User: A tyrosine sits amid leucines and a valine on a helical surface of my target, a sigma-70 family RNA polymerase sigma factor from Mycobacteriales. How does the starting minibinder meet this site?

Target: MVARDVTDIHTARLAQAAGRGDRTALAAFVRATQDDLWRFHAHVSGADCAEDLAQETYLQALSRLPGFTGRSSARAWLLAIARQVGIDHLHRRVARPRISARVDWSAMADRAAEDTPSEHDDFVELNLLLGALTPEQREALVLTQVIGMSYAQAAGVMGCRVSTIRTRVAAAREQLIAARTGGAQTG

Starting binder: DFEKELKELAEKKDEVEELIDSSDLSKEEKKRIILRFIIAFILFENDYKKNGGLSGEDAKILKELEKAKDKFWDKYQKIKEEEKKEKKKKK

Predicted starting complex, target first:
Amino acid sequence: MVARDVTDIHTARLAQAAGRGDRTALAAFVRATQDDLWRFHAHVSGADCAEDLAQETYLQALSRLPGFTGRSSARAWLLAIARQVGIDHLHRRVARPRISARVDWSAMADRAAEDTPSEHDDFVELNLLLGALTPEQREALVLTQVIGMSYAQAAGVMGCRVSTIRTRVAAAREQLIAARTGGAQTG
Amino acid sequence: DFEKELKELAEKKDEVEELIDSSDLSKEEKKRIILRFIIAFILFENDYKKNGGLSGEDAKILKELEKAKDKFWDKYQKIKEEEKKEKKKKK
């Protein structure tokens, strides 16, 4: 019950110390947050750019750390920056009409056709299903269901009301159910 | 691969050192280049510690990169202080 709050408080303290120039706190902050950051970028923007976007996110976060008050979760604060980095990245790539906001579909198809472990197949399948969602539905689903943020935290990340997160997650689930039913041959 | 990433970081270190001494980059550009190296090194260091250490010549290279990271962090802090002073003078 309180374990998540203790972790959030500790991460906020690391962020504040890093903002003051503490090298050890910076490394610890990155360690505490890098997995969430990679999962967000990988599922929202694509695995091929996730490492670069995570680095860009930390770059922008460090320049903004003096403004971090500690009143909100450092995870939520960082993921809000990550969201903006992903949006800016998508705009710079200039979407091609036949290519989704994701990396090369043929590369994903080639990887799926190889002898890969079943856990890699699950990752590829999830990303294809996420491609059917609007950007906002995908973000809400990833923040709450993949990263495990509360709806209140996800609302803070996305700058919307909690009721909007609930609506977006519900719509995303309906779309995923429809996509699996329409795409799957269940006999 | 850790060894490939280590070599790429060593090349980036040399590039950053040259660019910081260059007179043509803005303070914002220098800060970006420095931070990109620092974050990349921290991410690399966290990963190799989870998956085992480096040895031999690679460990020596890692120590040199760690020293460079500390020097770059100090330079980054200096640039930030200079920007604060410049902003206070612009009214």

Model: That tyrosine is target Y58, in a nonpolar patch with L26, V30, L59 and L62. The binder's second helix covers the patch with L35, I39, I42 and L43, while its third helix sets D70, W73 and D74 beside target R23. All structures and binding effects here are computed, not measured.

User: The first candidate has two binder swaps, I to F at position 39 and I to Q at position 42. What happens?

Model: Binder I39 rests against target Q55, Y58 and L62, and I42 against L26, A27 and V30. The pair is predicted to be beneficial and becomes the running best. In a shifted pose, F39 spans target L26, V30, Y58, L59 and L62, while Q42 keeps A27 and V30. The ring may fill the patch better, though neither swap can be credited alone.

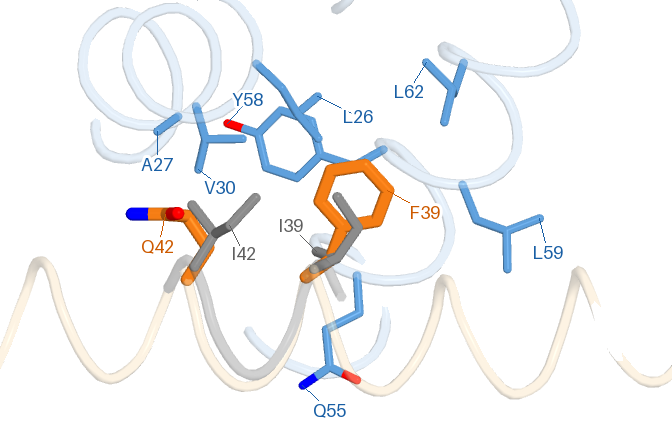
I to F at position 39 and I to Q at position 42, with old side chains gray, new ones orange and target residues, including V30 and Y58, blue. These views use one predicted model apiece and draw its polar contacts as dashes; the description keeps to bonds found in a majority of the models.

User: What about R to N at position 32?

Model: In the running best, binder R32 forms a salt bridge with target E56 and lies against L59. Computed binding goes down, so R32 stays. The binder shifts and N32 only grazes L59, probably because a short, neutral amide supplies neither arginine's reach nor its charge.

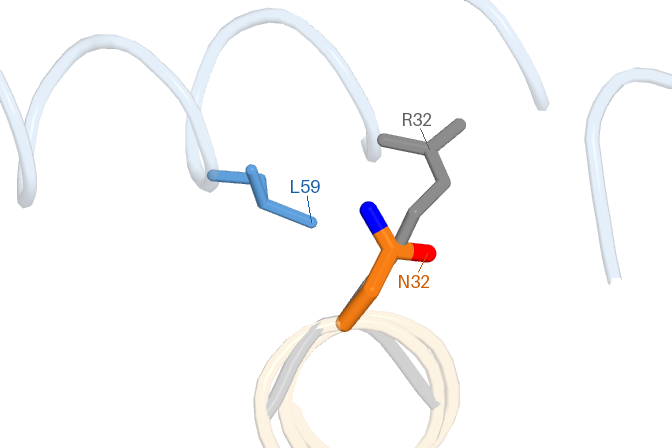
R to N at position 32, with target L59.

User: And E to R at position 8?

Model: Binder E8, on the first helix, has no lasting contact with the target. The swap is predicted to be very damaging and is dropped. No reliable bound arrangement emerges, and the contacts do not explain why.

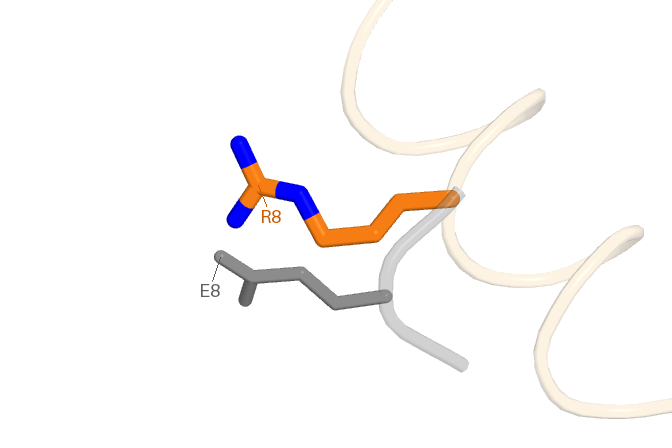
E to R at position 8, with no target residue near enough to draw.

User: How does D to N at position 70 fare?

Model: Binder D70 leans on target R23 and pairs with its charge. The calculation strongly disfavors this candidate, so D70 remains. The binder can no longer be placed with confidence. Asparagine is nearly the same size as aspartate, which points to the lost charge as the cause.

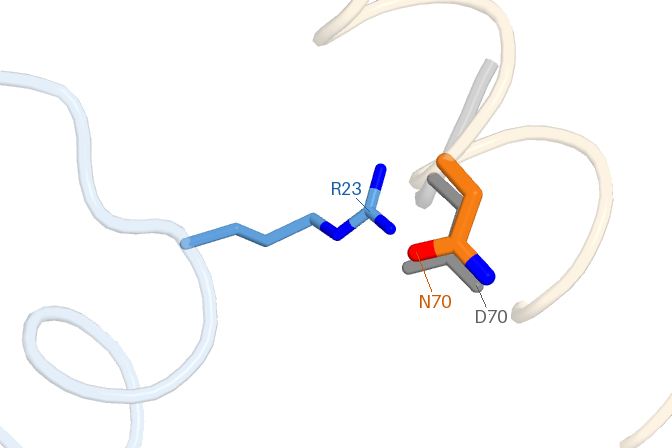
D to N at position 70, with target R23.

User: What does K to E at position 49 do?

Model: Binder K49, on the second helix, has no steady partner in the running best. Computed binding goes up, and E49 is carried forward. It forms a salt bridge with target R31, and binder N46 gains a hydrogen bond to the same arginine. An acid likely suits this positive edge of the site better than another base does.

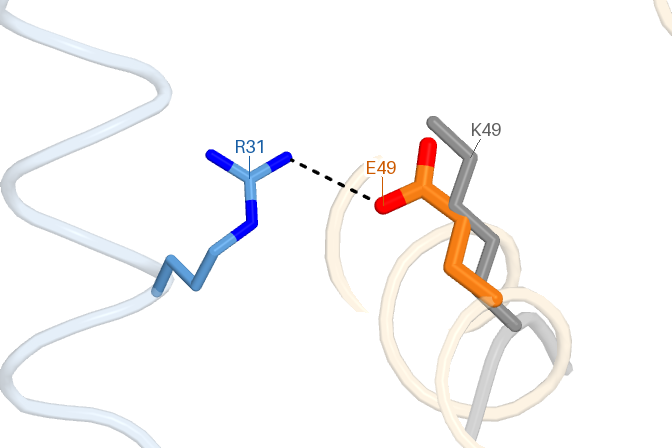
K to E at position 49, with target R31.

User: What of R to E at position 32?

Model: Binder R32 still meets target E56 and L59. This reversal is predicted to be deleterious and is not kept. The pose moves, E32 settles against target I99, and binder R36 loses its hydrogen bond to Q55. Binder E8, L9 and K12 pick up target R111, M108 and D104, apparently without compensating. As with asparagine, the likely cost is losing the positive partner for E56.

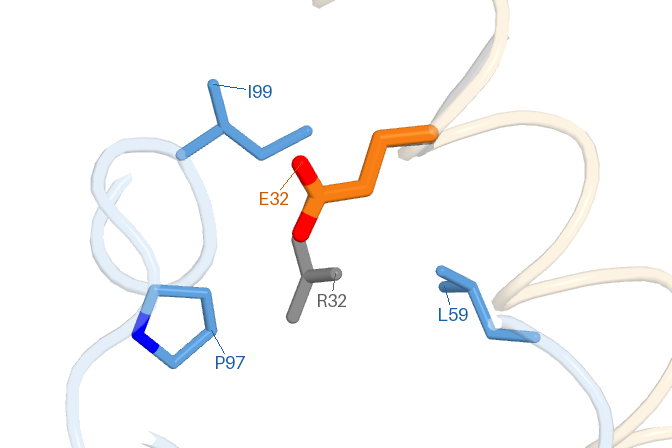
R to E at position 32, with target L59, P97 and I99.

User: And D to N at position 47?

Model: Binder D47, on the second helix, only brushes target Q34. The swap is favored by the calculation and joins the running best. N47 makes a hydrogen bond to Q34, perhaps because an amide can donate as well as accept one. Binder D70 loses its salt bridge to target R23, so that pairing is evidently not always required.

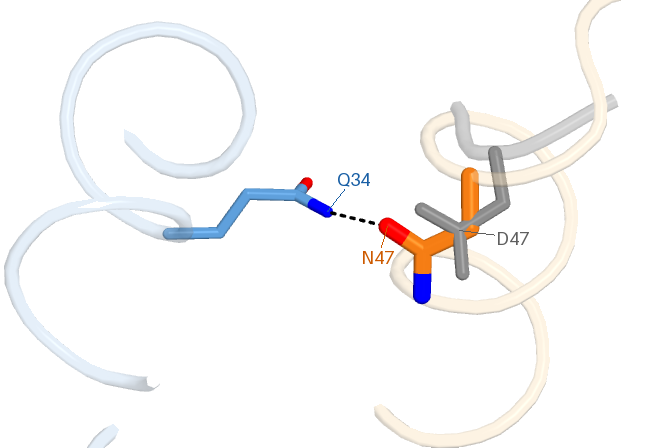
D to N at position 47, with target Q34.

User: What follows from L to F at position 35?

Model: Binder L35 nestles against target L59 and L62. Computed binding goes down sharply, and leucine stays. With no dependable pose to inspect, one guess is that the rigid ring is too bulky for this spot.

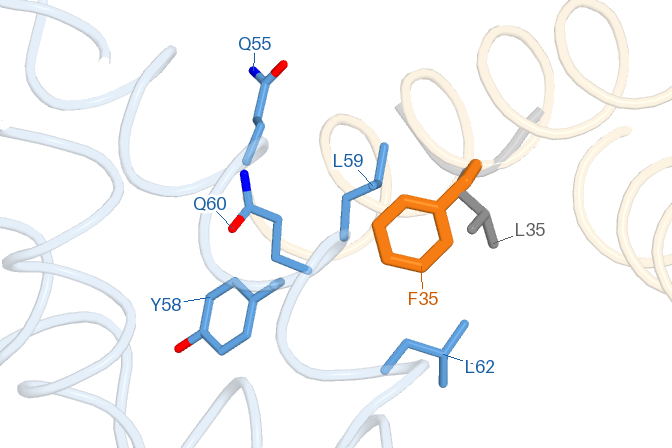
L to F at position 35, with target residues including Y58, L59 and L62.

User: Suppose a candidate combines A to E at position 40 with Q to R at position 42.

Model: Binder A40 touches target Q55, and Q42 touches A27 and V30. Together the swaps are predicted to be highly deleterious, and both are discarded. The binder's placement becomes uncertain. Glutamate might crowd Q55, or arginine might be repelled by the target's nearby arginines, but their effects cannot be separated.

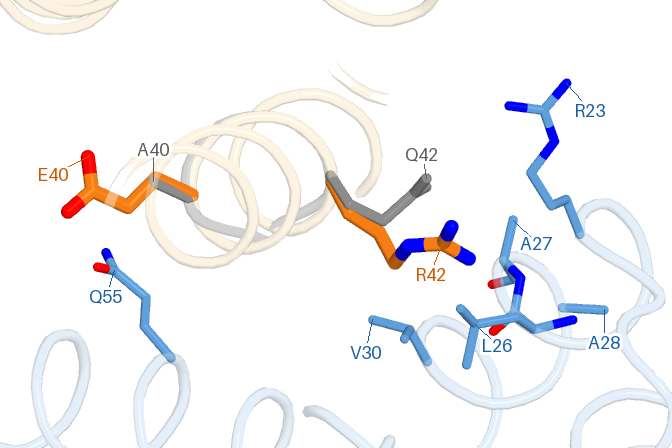
A to E at position 40 and Q to R at position 42, with target residues including A27, V30 and Q55.

User: How about W to L at position 73?

Model: Binder W73 lies across target R23, L26 and L62. The swap is predicted to be severely damaging, so tryptophan is retained. No convincing complex results, plausibly because leucine is too small to span what the broad indole ring covers.

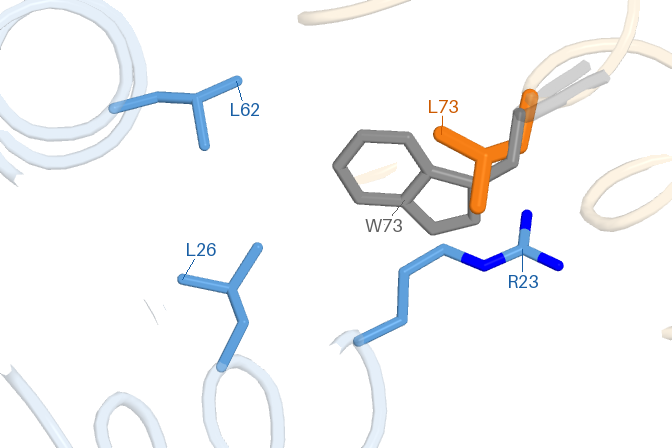
W to L at position 73, with target R23, L26 and L62.

User: And K to D at position 71?

Model: Binder K71, on the third helix, makes no consistent target contact. The swap is predicted to be neutral, leaving the running best unchanged. D71 finds no partner either, which may be why it matters little. The pose does shift: binder K12 reaches target D104 and W105, binder V16 also meets W105, and binder R32 leaves L59.

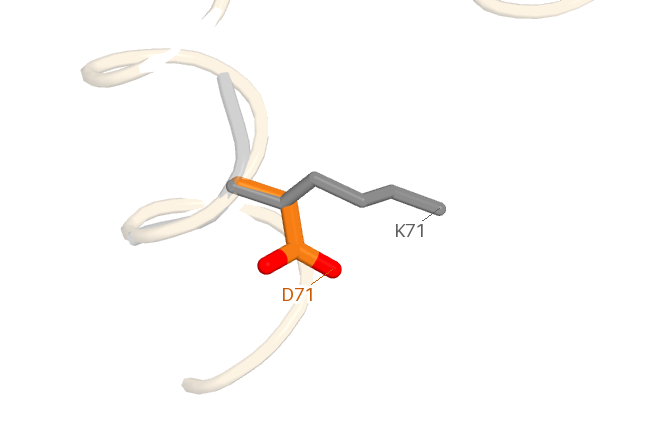
K to D at position 71, with no target residue near enough to draw.

User: What happens with R to M at position 36 plus N to Y at position 46?

Model: Binder R36 forms salt bridges with target D52 and E56, hydrogen bonds to Q55 and rests on L59. Binder N46 hydrogen bonds to target R31 and Q34. This candidate is heavily disfavored by the calculation and is set aside. It yields no trustworthy pose. Disrupting two polar networks is the likely cause, though either swap could dominate.

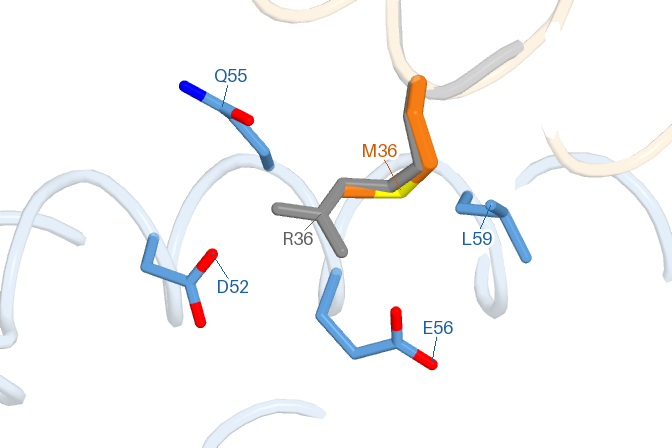
R to M at position 36, with target D52, Q55, E56 and L59.

User: What about L to M at position 43 with Q to D at position 77?

Model: Binder L43 contacts target Q34, Q55 and Y58, while Q77, on the third helix, has no stable partner. The combination is predicted to be advantageous and becomes the running best. M43 fits against Q34, A54 and Y58, its backbone hydrogen bonding to Q34, and D77 forms a salt bridge with target R23. Flexible packing, the new charge pair or both may outweigh the links lost between binder R36 and target E56, binder N46 and target R31 (the hydrogen bond), and binder Y76 and target L62.

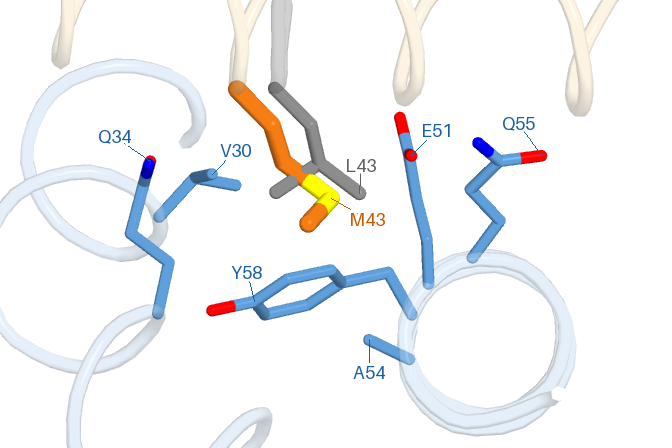
L to M at position 43, with target residues including Q34, A54 and Y58.

User: And R to K at position 36 with I to M at position 61?

Model: Binder R36 now pairs with target D52, hydrogen bonds to Q55 and lies along Q55 and L59. Binder I61, on the third helix, has no regular contact. The swaps are predicted to be tolerated, with no clear gain, and are not adopted. K36 bridges to D52 and E56 and still touches Q55 and L59, while M61 stays unengaged. Either long, positive side chain seems able to serve these acids.

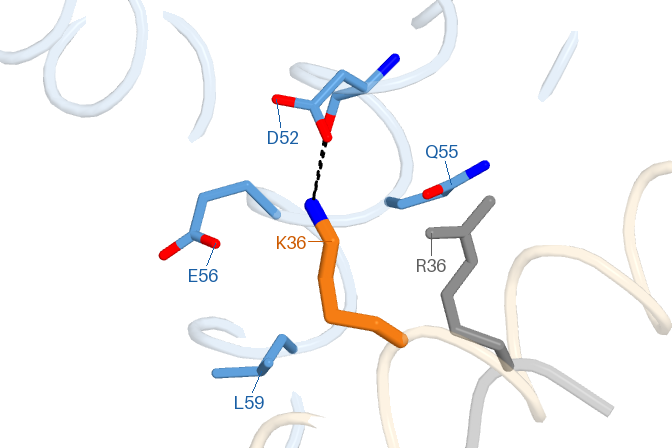
R to K at position 36, with target D52, Q55, E56 and L59.

User: How does E to K at position 5 turn out?

Model: Binder E5, on the first helix, has no persistent target contact. Computed binding stays about level, so the running best stands. K5 merely skims target R111, probably too lightly to matter, and binder R36 regains its salt bridge with E56.

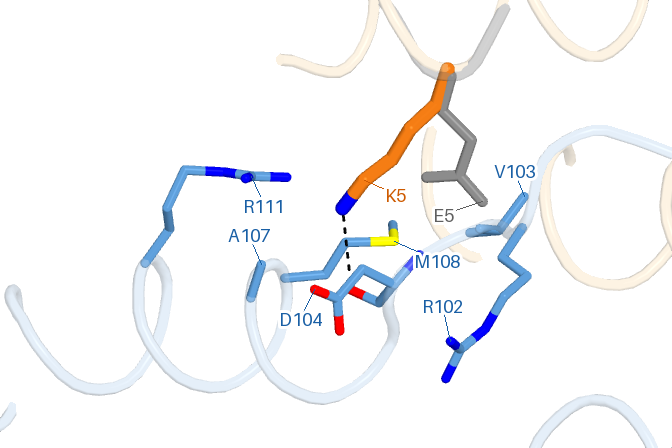
E to K at position 5, with target residues including D104, M108 and R111.

User: What does M to F at position 43 do?

Model: Binder M43 sits against target Q34, A54 and Y58, with a backbone hydrogen bond to Q34. The swap is disfavored by the calculation, and methionine stays. F43 adds target V30 and E51, and binder E29, R32 and I33 gain contacts at target P97 or I99. However, the backbone bond disappears and binder R36 no longer presses against Q55. The rigid ring may seat the helix less well despite touching more residues.

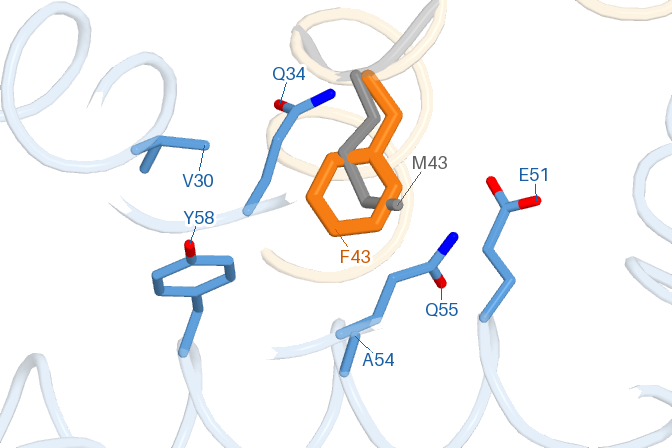
M to F at position 43, with target residues including V30, Q34, E51 and Y58.

User: Which design is best overall, and what does this target want?

Model: The best carries F39, Q42, M43, N47, E49 and D77, and its predicted binding is far better than the starting design's, with a confidently modelled interface.

Final binder: DFEKELKELAEKKDEVEELIDSSDLSKEEKKRIILRFIFAFQMFENNYEKNGGLSGEDAKILKELEKAKDKFWDKYDKIKEEEKKEKKKKK

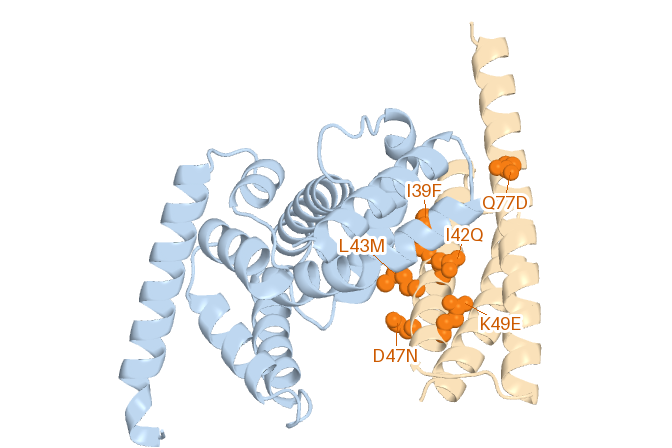
The whole final complex, with the target pale blue, the binder pale orange and side chains that differ from the start as orange spheres.

The predictions favor a nonpolar center of binder L35, F39, M43 and W73 over the patch around target Y58, with Q42 alongside, although F39, Q42, M43 and D77 all arrive in paired swaps. Around that center they favor complementary charges: arginine at 32 for target E56, arginine or lysine at 36 for D52, an acid at 49 for R31, and third-helix acids near R23. Binder K50 also pairs with target D35, and amides at 46 and 47 suit target Q34.

They disfavor phenylalanine at 35 or 43, shrinking W73 to leucine, removing the positive charge at 32, neutralizing D70 and reversing the charge of E8. They also weigh against combining E40 with R42, or M36 with Y46, in the binder.